# Mutating a nanobody against a Delftia HNH endonuclease

The starting design was a 113-residue nanobody (VHH) that sat against an HNH endonuclease from Delftia, using both its CDR loops and its framework. All structures and binding outcomes here came from computer prediction, with nothing measured at the bench.

Target: MNEEIERLRTALDYDPETGLLRWTKSMVGKKRRGDIAGSREKAGYRKLICFGKTYFVHRVAWMLHYGEPPPKIIDHINGVRDDNRIANLRGCTDSQNNMNRRPRRSGHGLKGVTNLPDGRFMAHVTKEGRSYYGGYFHTREAAARAYDFLAITHFGEFARLNFPDQRPTGHKES

Starting nanobody: EVQLVESGGGVVQPGGSLRLSCVASRIIVSSTNMAWYRQTPGNQRDWLATINTSGRLRYADSVKGRFTVSRDNAKNTVYLQMNSLRPEDTALYYCRDDSSGYWGQGTLVTVSS

Backbone model:
Amino acid sequence: MNEEIERLRTALDYDPETGLLRWTKSMVGKKRRGDIAGSREKAGYRKLICFGKTYFVHRVAWMLHYGEPPPKIIDHINGVRDDNRIANLRGCTDSQNNMNRRPRRSGHGLKGVTNLPDGRFMAHVTKEGRSYYGGYFHTREAAARAYDFLAITHFGEFARLNFPDQRPTGHKES
Amino acid sequence: EVQLVESGGGVVQPGGSLRLSCVASRIIVSSTNMAWYRQTPGNQRDWLATINTSGRLRYADSVKGRFTVSRDNAKNTVYLQMNSLRPEDTALYYCRDDSSGYWGQGTLVTVSS
Repeated sequence: MNEEIERLRTALDYDPETGLLRWTKSMVGKKRRGDIAGSREKAGYRKLICFGKTYFVHRVAWMLHYGEPPPKIIDHINGVRDDNRIANLRGCTDSQNNMNRRPRRSGHGLKGVTNLPDGRFMAHVTKEGRSYYGGYFHTREAAARAYDFLAITHFGEFARLNFPDQRPTGHKES
Repeated sequence: EVQLVESGGGVVQPGGSLRLSCVASRIIVSSTNMAWYRQTPGNQRDWLATINTSGRLRYADSVKGRFTVSRDNAKNTVYLQMNSLRPEDTALYYCRDDSSGYWGQGTLVTVSS
């Protein structure tokens, strides 16, 4: 356990579900207990100054969440650099990091998504002539993720997904 | 190559219990940060629980008090005990080696009457 990590715990709290750091006590300046710590810098990361040192928020999040020094590289899975929810962070080797630096999927044509007249999006899958509905969503991406869930439910490991990074090598349903 | 195999999913009534297992190979579960996540339709994967290398536990507020993560080092297995299940717990449940980013394949839990 790093003395630095324990010192950071005295001033900051990390919420893994929102990705936010908050001050646990009032600090010098305009840093009040409960306020969100850190600010977005030009490259999209969040940074903060605590105890005279500058930190990336995602690296502090790792330290507070796991109680361990962060790995050399922490990757933002969805490519959004200020989205520091624990589910969006992963530790990487240099080899894994190269694989994950591909550009985001940019294409139109998400599977199982129907545009509705009211501007919403409907998720559906067809299996053996039957349609299974996954609900209605405000974004195409949300509907596409719902399709992926339905597709896995109905087709298992052979499902063709909109976001294949959700189907690790060797995936199986029992 | 790291492999994580989840099992124990199924259909259960509200208020019921399930125990999920995550058997790891090519990593030692006590030497890495292991975690459970779930994914509902239309949403990103949500973090549920973590067991770090020293055995320190953390839980999402939505499951605290109902779910318990544990580790059996002799079997190289991480468990998620789920009690007092609710319909909103219906999801694909994943285990992940958070330190390296490897996911399991997921196991489906359905909570319905």

Numbering runs sequentially along each chain, with no antibody scheme applied. The binder's CDR1 and CDR2 met the target around H65, Y66 and E68, while CDR3 reached Y66, the stretch from I86 to G91, and Q96. Framework residues added packing against the target's P16, E17, I86, A87 and F149. Each trial was built on the best design so far, the current lead, and compared with it.

## CDR1 and CDR2 around target Y66

Trial 1 changed N to H at position 52 in CDR2, where the asparagine hydrogen-bonded to the backbone of target Y66. Under this mutation, predicted affinity fell sharply. No reliable pose emerged, perhaps because a bulkier ring could not make the same bond in the same space.

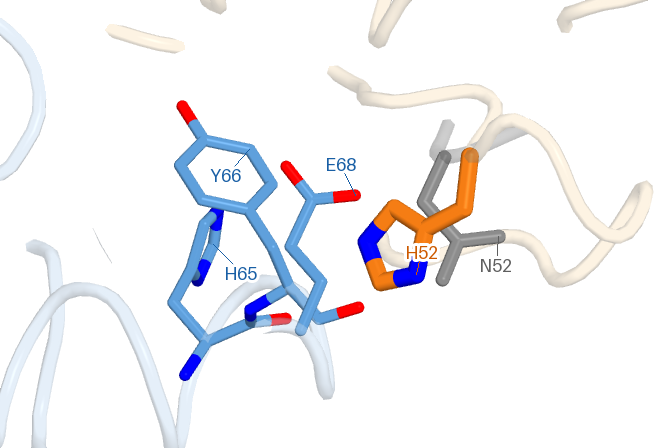
N to H at position 52 near target H65, Y66 and E68, with the old side chain gray, the new one orange and target residues blue. Each close-up shows one of several predicted models, with close polar atoms joined by dashes; the text counts only contacts that most of the models share.

Trial 2 changed I to T at position 28, a CDR1 residue with no steady hold on the target. The predicted outcome was a gain of affinity. The pose shifted, but threonine made no lasting contact either, so the contacts did not explain the gain. T28 was carried forward.

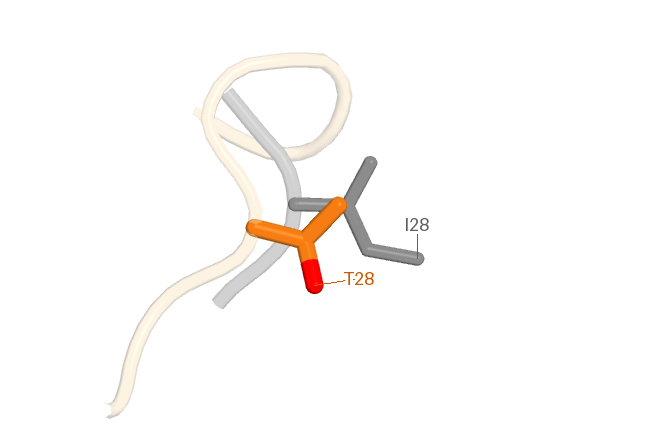
I to T at position 28, with no target residue close enough to draw.

Trial 3 changed N to F at position 33 in CDR1. The asparagine packed against target Y66 and hydrogen-bonded to E68. The computed binding call was much weaker than the current lead. Phenylalanine lay against target W62, Y66 and E68, without the hydrogen bond. Touching more of the target was not enough, and the large, rigid ring may have fitted poorly.

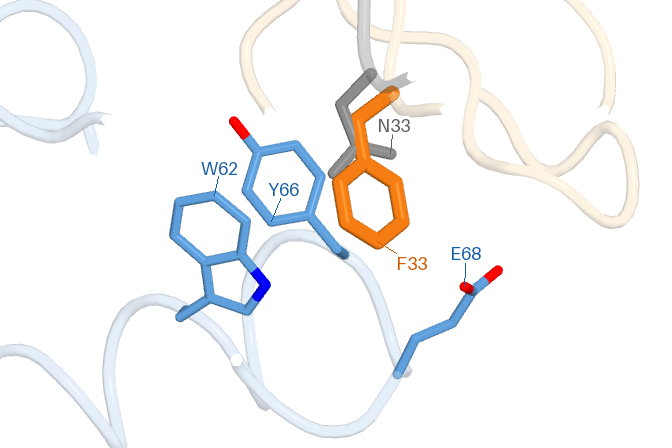
N to F at position 33, with target W62, Y66 and E68.

## CDR3 along target G91, and its neighbours

Trial 4 changed S to D at position 99, whose backbone hydrogen-bonded to the backbone of target G91. The thing to know about this mutation is that it greatly weakened the modelled interaction. The binder had no dependable placement. Backbone pairing needs a close approach, which a larger, charged side chain may have hindered.

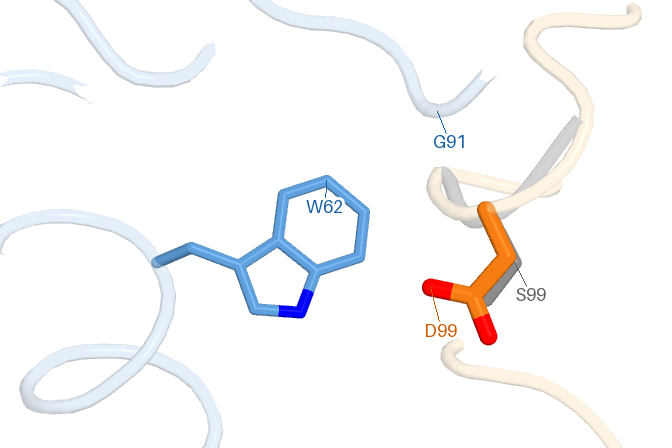
S to D at position 99, overlaid on the earlier pose, with target W62 and G91.

Trial 5 changed the same G91-paired residue, S to G at position 99. The bottom line was poorer predicted binding. The backbone bond survived in a shifted pose, so its loss was not the cause. Glycine may have left the loop too flexible, and serine stayed.

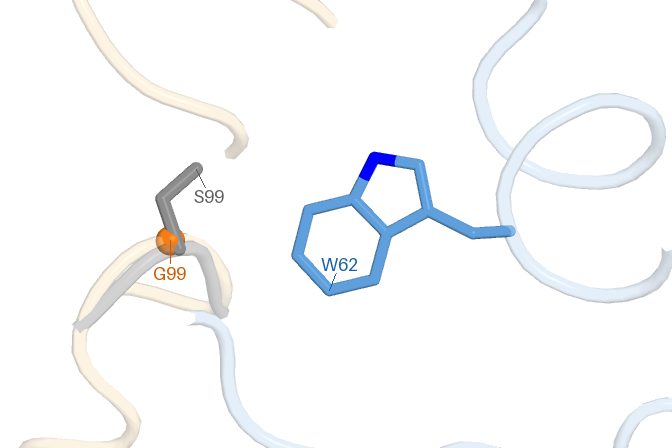
S to G at position 99, shown in the new pose with target W62.

Trial 6 changed S to H at position 100, where serine only grazed target G91 and Q96. Following this mutation, the binder was predicted to bind far more weakly. It found no convincing pose, a result that serine's faint contacts did not explain.

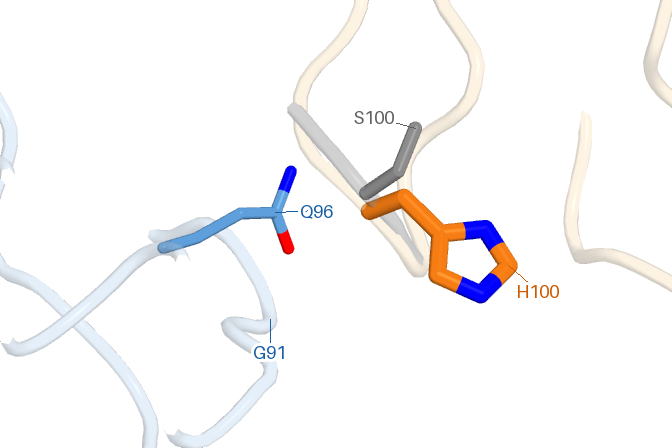
S to H at position 100, overlaid on the earlier pose, with target G91 and Q96.

Trial 7 combined N to H at position 33, R to V at position 96 and S to H at position 100. Binder N33 had touched target Y66 and E68, R96 had hydrogen-bonded to the backbones of I86 and L89, and S100 had brushed G91 and Q96. Under these mutations, predicted affinity went down.

In the shifted pose, H33 packed against target W62, Y66 and E68, V96 lost steady contact, and the backbone of H100 bonded to target Q96. Binder W47 gained packing on target E17, while T53 lost its backbone bond to E68. Losing the arginine's bonds plausibly hurt, but no single mutation could be blamed.

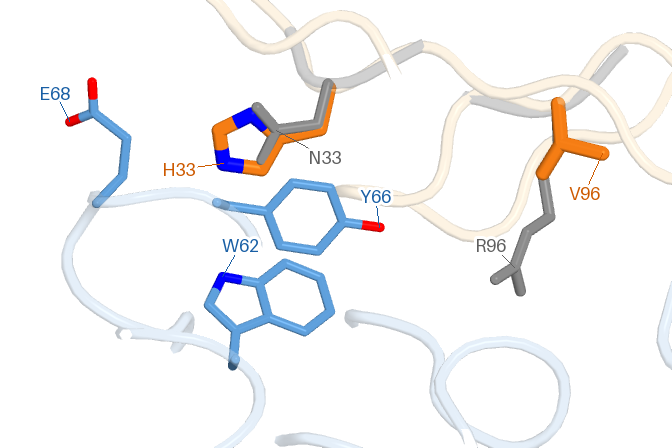
N to H at position 33 and R to V at position 96, with target W62, Y66 and E68.

Trial 8 changed G to L at position 101, a CDR3 residue in marginal contact with target R90 and G91. The predicted outcome was a large loss of affinity, and no pose could be trusted. There may have been no room for leucine, or the loop may have needed a backbone shape that glycine adopts easily.

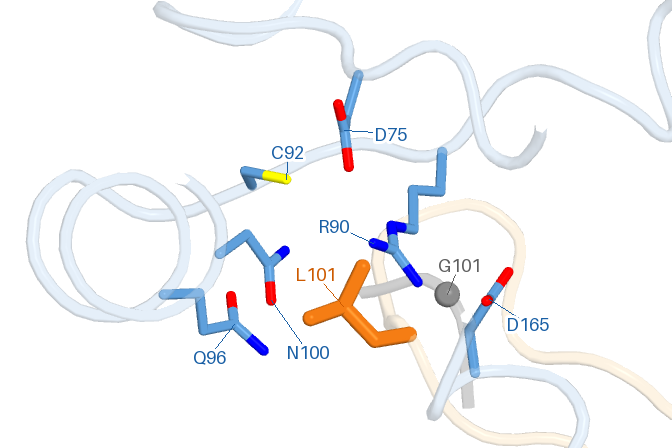
G to L at position 101, overlaid on the earlier pose, with target residues including R90, C92 and Q96.

## CDR2 at target H65, with the flanking loops

Trial 9 combined T to V at position 50, R to A at position 56 and S to Y at position 100. Binder T50 had hydrogen-bonded to target H65 and packed against Y66, R56 had sat near the like-charged R9, and S100 had skimmed G91 and Q96. The computed binding call was an improvement on the current lead.

V50 kept the Y66 packing without the hydrogen bond, A56 made no steady contact, and Y100 lightly touched target R90 and G91. The pose moved, bringing binder N52 against target E68 and binder D46 near the like-charged E17. Relief of repulsion from R9 and a nonpolar neighbour for Y66 were plausible benefits, though neither was isolated. All three mutations were kept.

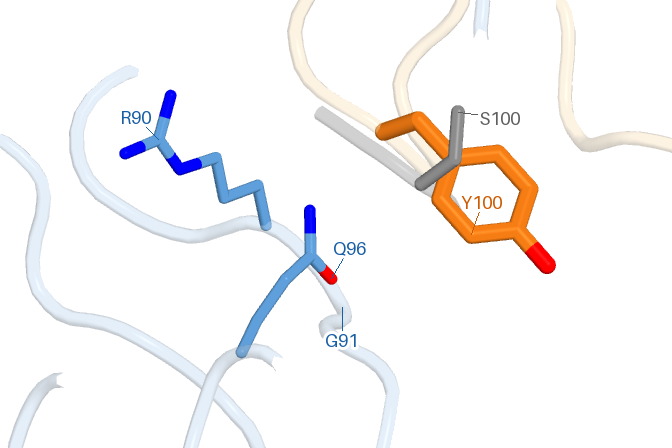
S to Y at position 100, with target R90, G91 and Q96.

Trial 10 changed R to S at position 26, a CDR1 residue without stable target contact. The thing to know here is that the modelled interaction stayed about the same. The pose shifted, but serine also stayed off the target, consistent with a position outside the interface. The current lead kept R26.

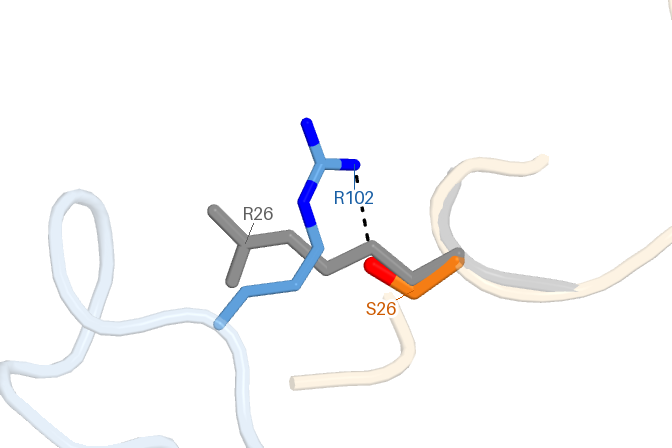
R to S at position 26, with target R102.

## CDR3 across target Y66 and the I86 to G91 stretch

Trial 11 combined V to A at position 50, R to L at position 96 and Y to F at position 100. Binder V50 had rested on target Y66, and Y100 had grazed R90 and G91. R96 had hydrogen-bonded to the backbones of target I86, A87 and L89 and packed against A87. The bottom line was much poorer predicted binding. No credible pose remained, and this trial alone could not separate the causes.

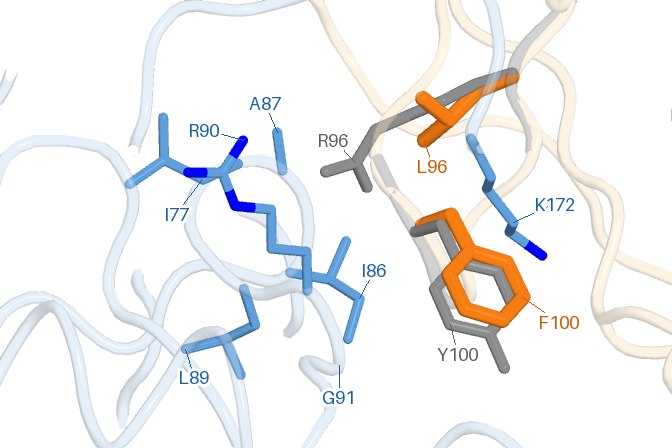
Y to F at position 100 and R to L at position 96, overlaid on the earlier pose, with target residues including I86, A87, L89 and G91.

Trial 12 tested R to L at position 96 alone, replacing the arginine that held the I86, A87 and L89 backbones. Following this mutation, the binder was expected to bind far more weakly, again without a reliable pose. Leucine's side chain cannot donate hydrogen bonds to backbone carbonyls, and that loss could have been enough to explain trial 11.

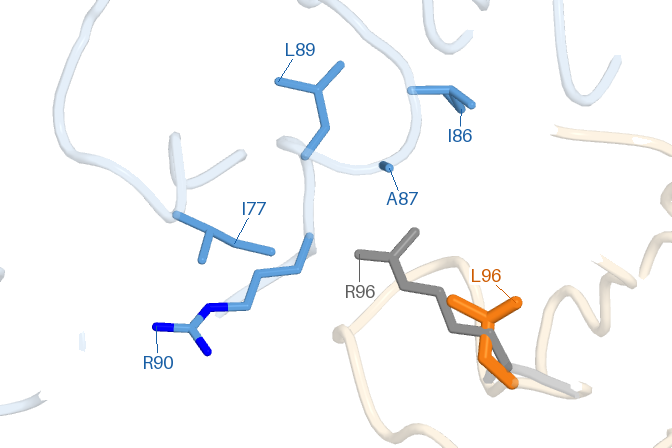
R to L at position 96, overlaid on the earlier pose, with target I77, I86, A87, L89 and R90.

Trial 13 changed D to N at position 98, where aspartate both hydrogen-bonded to target Y66 and packed against it. Under this mutation, predicted affinity dropped steeply, and the binder had no settled placement. The two side chains are nearly the same size, so charge probably mattered: a carboxylate accepts a tyrosine hydroxyl's hydrogen bond more strongly than an amide does.

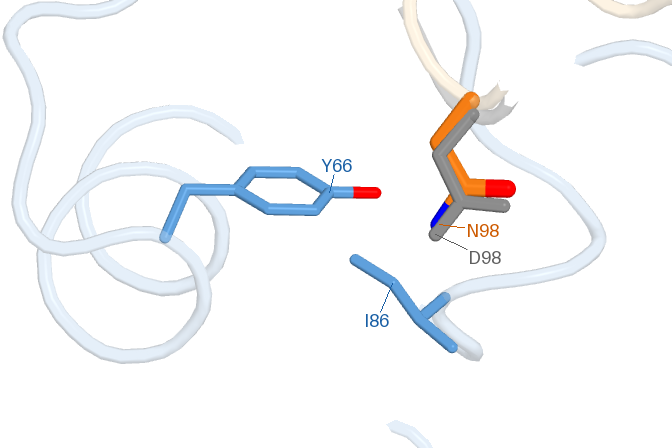
D to N at position 98, overlaid on the earlier pose, with target Y66 and I86.

Trial 14 tested Y to F at position 100 alone, where tyrosine brushed target R90 and G91. The predicted outcome was essentially no change in affinity. In a shifted pose, phenylalanine packed against target G91 and Q96, and binder W103 met target A87. The hydroxyl seemed dispensable, but with no gain, Y100 stayed.

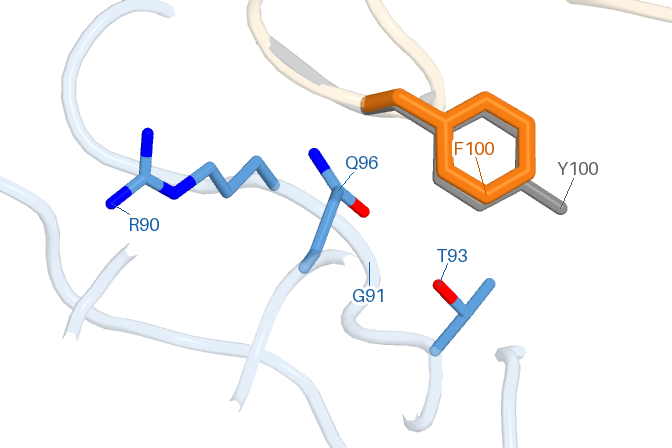
Y to F at position 100, with target R90, G91, T93 and Q96.

## CDR1 at target W62, and CDR3 along L89 to T93

Trial 15 changed N to I at position 33, replacing the residue that packed against target Y66 and bonded to E68. The computed binding call was stronger than the current lead. Isoleucine packed against target W62, Y66 and E68, and binder Q44 gained a hydrogen bond to the backbone of target E17.

Phenylalanine had touched the same residues and also given up the E68 bond, so shape probably made the difference, although it was tested in an earlier design. A compact, branched hydrophobe seemed to suit this aromatic patch. I33 was carried forward.

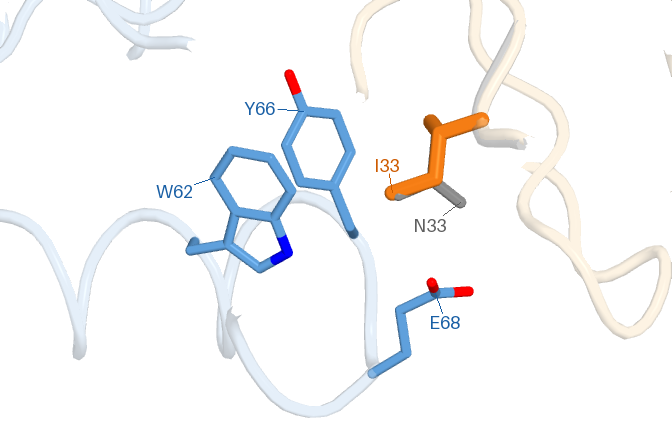
N to I at position 33, with target W62, Y66 and E68.

Trial 16 changed R to K at position 96, where arginine still bonded to the target's I86, A87 and L89 backbones. The thing to know about this swap is that it severely weakened the modelled interaction. Lysine kept only the L89 bond. The pose shifted, binder Y37 came off target I86, and Q44 and D46 lost their bond and packing, respectively, with target E17. Positive charge alone apparently could not replace arginine's broad spread of hydrogen-bond donors.

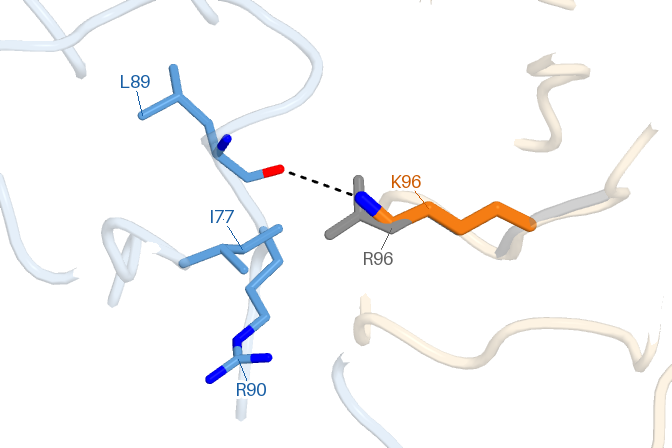
R to K at position 96, with target I77, L89 and R90.

Trial 17 changed Y to H at position 100, where tyrosine now rested against target T93. The bottom line was predicted binding left about where it was. Histidine made only glancing contact with target R90 and G91, suggesting that the T93 packing added little. Given trial 6, tolerance for histidine seemed to depend on the rest of the binder. Y100 was retained.

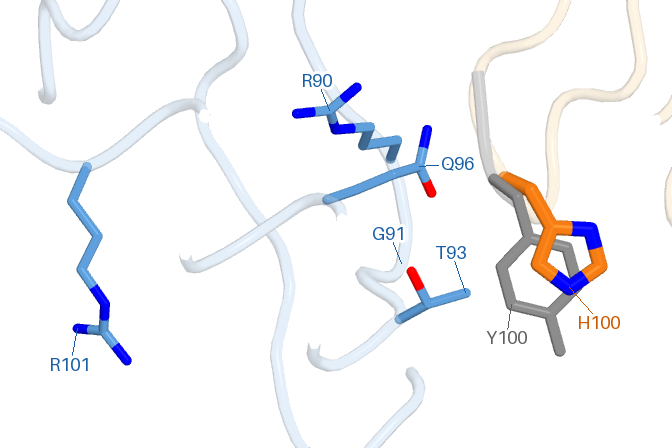
Y to H at position 100, with target R90, G91, T93, Q96 and R101.

Trial 18 changed R to I at position 96, removing the side chain bonded to the backbones of target I86, A87 and L89. Following this mutation, the binder was predicted to bind much more weakly. As with leucine, no trustworthy pose emerged, probably because hydrophobic bulk could not stand in for those bonds.

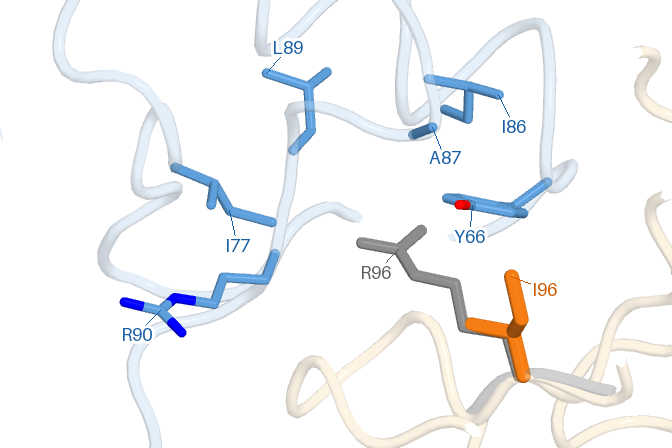
R to I at position 96, overlaid on the earlier pose, with target residues including I86, A87 and L89.

## The whole interface

The best design came from trial 15 and carried T28, I33, V50, A56 and Y100. Its predicted binding was far better than the start's, and its interface was modelled with confidence.

Final nanobody: EVQLVESGGGVVQPGGSLRLSCVASRITVSSTIMAWYRQTPGNQRDWLAVINTSGALRYADSVKGRFTVSRDNAKNTVYLQMNSLRPEDTALYYCRDDSYGYWGQGTLVTVSS

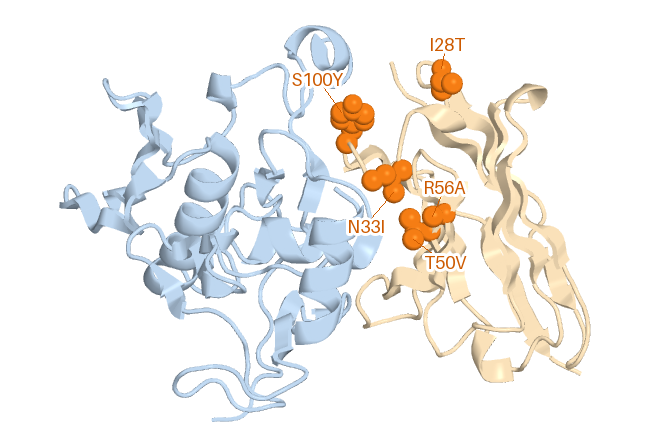
The final complex, with the target pale blue, the binder pale orange and side chains that differ from the start as orange spheres.

The predictions favored a polar core on the binder: arginine at 96 for the target's I86, A87 and L89 backbones, aspartate at 98 for Y66, and asparagine at 52 for the Y66 backbone. Serine at 99, paired with target G91, and glycine at 101 were preferred to the alternatives tried. Binder Y37, W47, T53 and R58 also held the target, but were never mutated.

Around target W62 and Y66, the predictions favored modest hydrophobes: isoleucine at 33 and possibly valine at 50. Valine arrived together with alanine at 56, which removed a positive charge near target R9, and tyrosine at 100. In the later designs, position 100 tolerated tyrosine, phenylalanine or histidine. Threonine at 28 helped for no visible reason.

The changes to avoid, by these predictions, were aromatic rings at 33 or 52, added bulk at 101, aspartate or glycine at 99, and even conservative replacements for R96 or D98.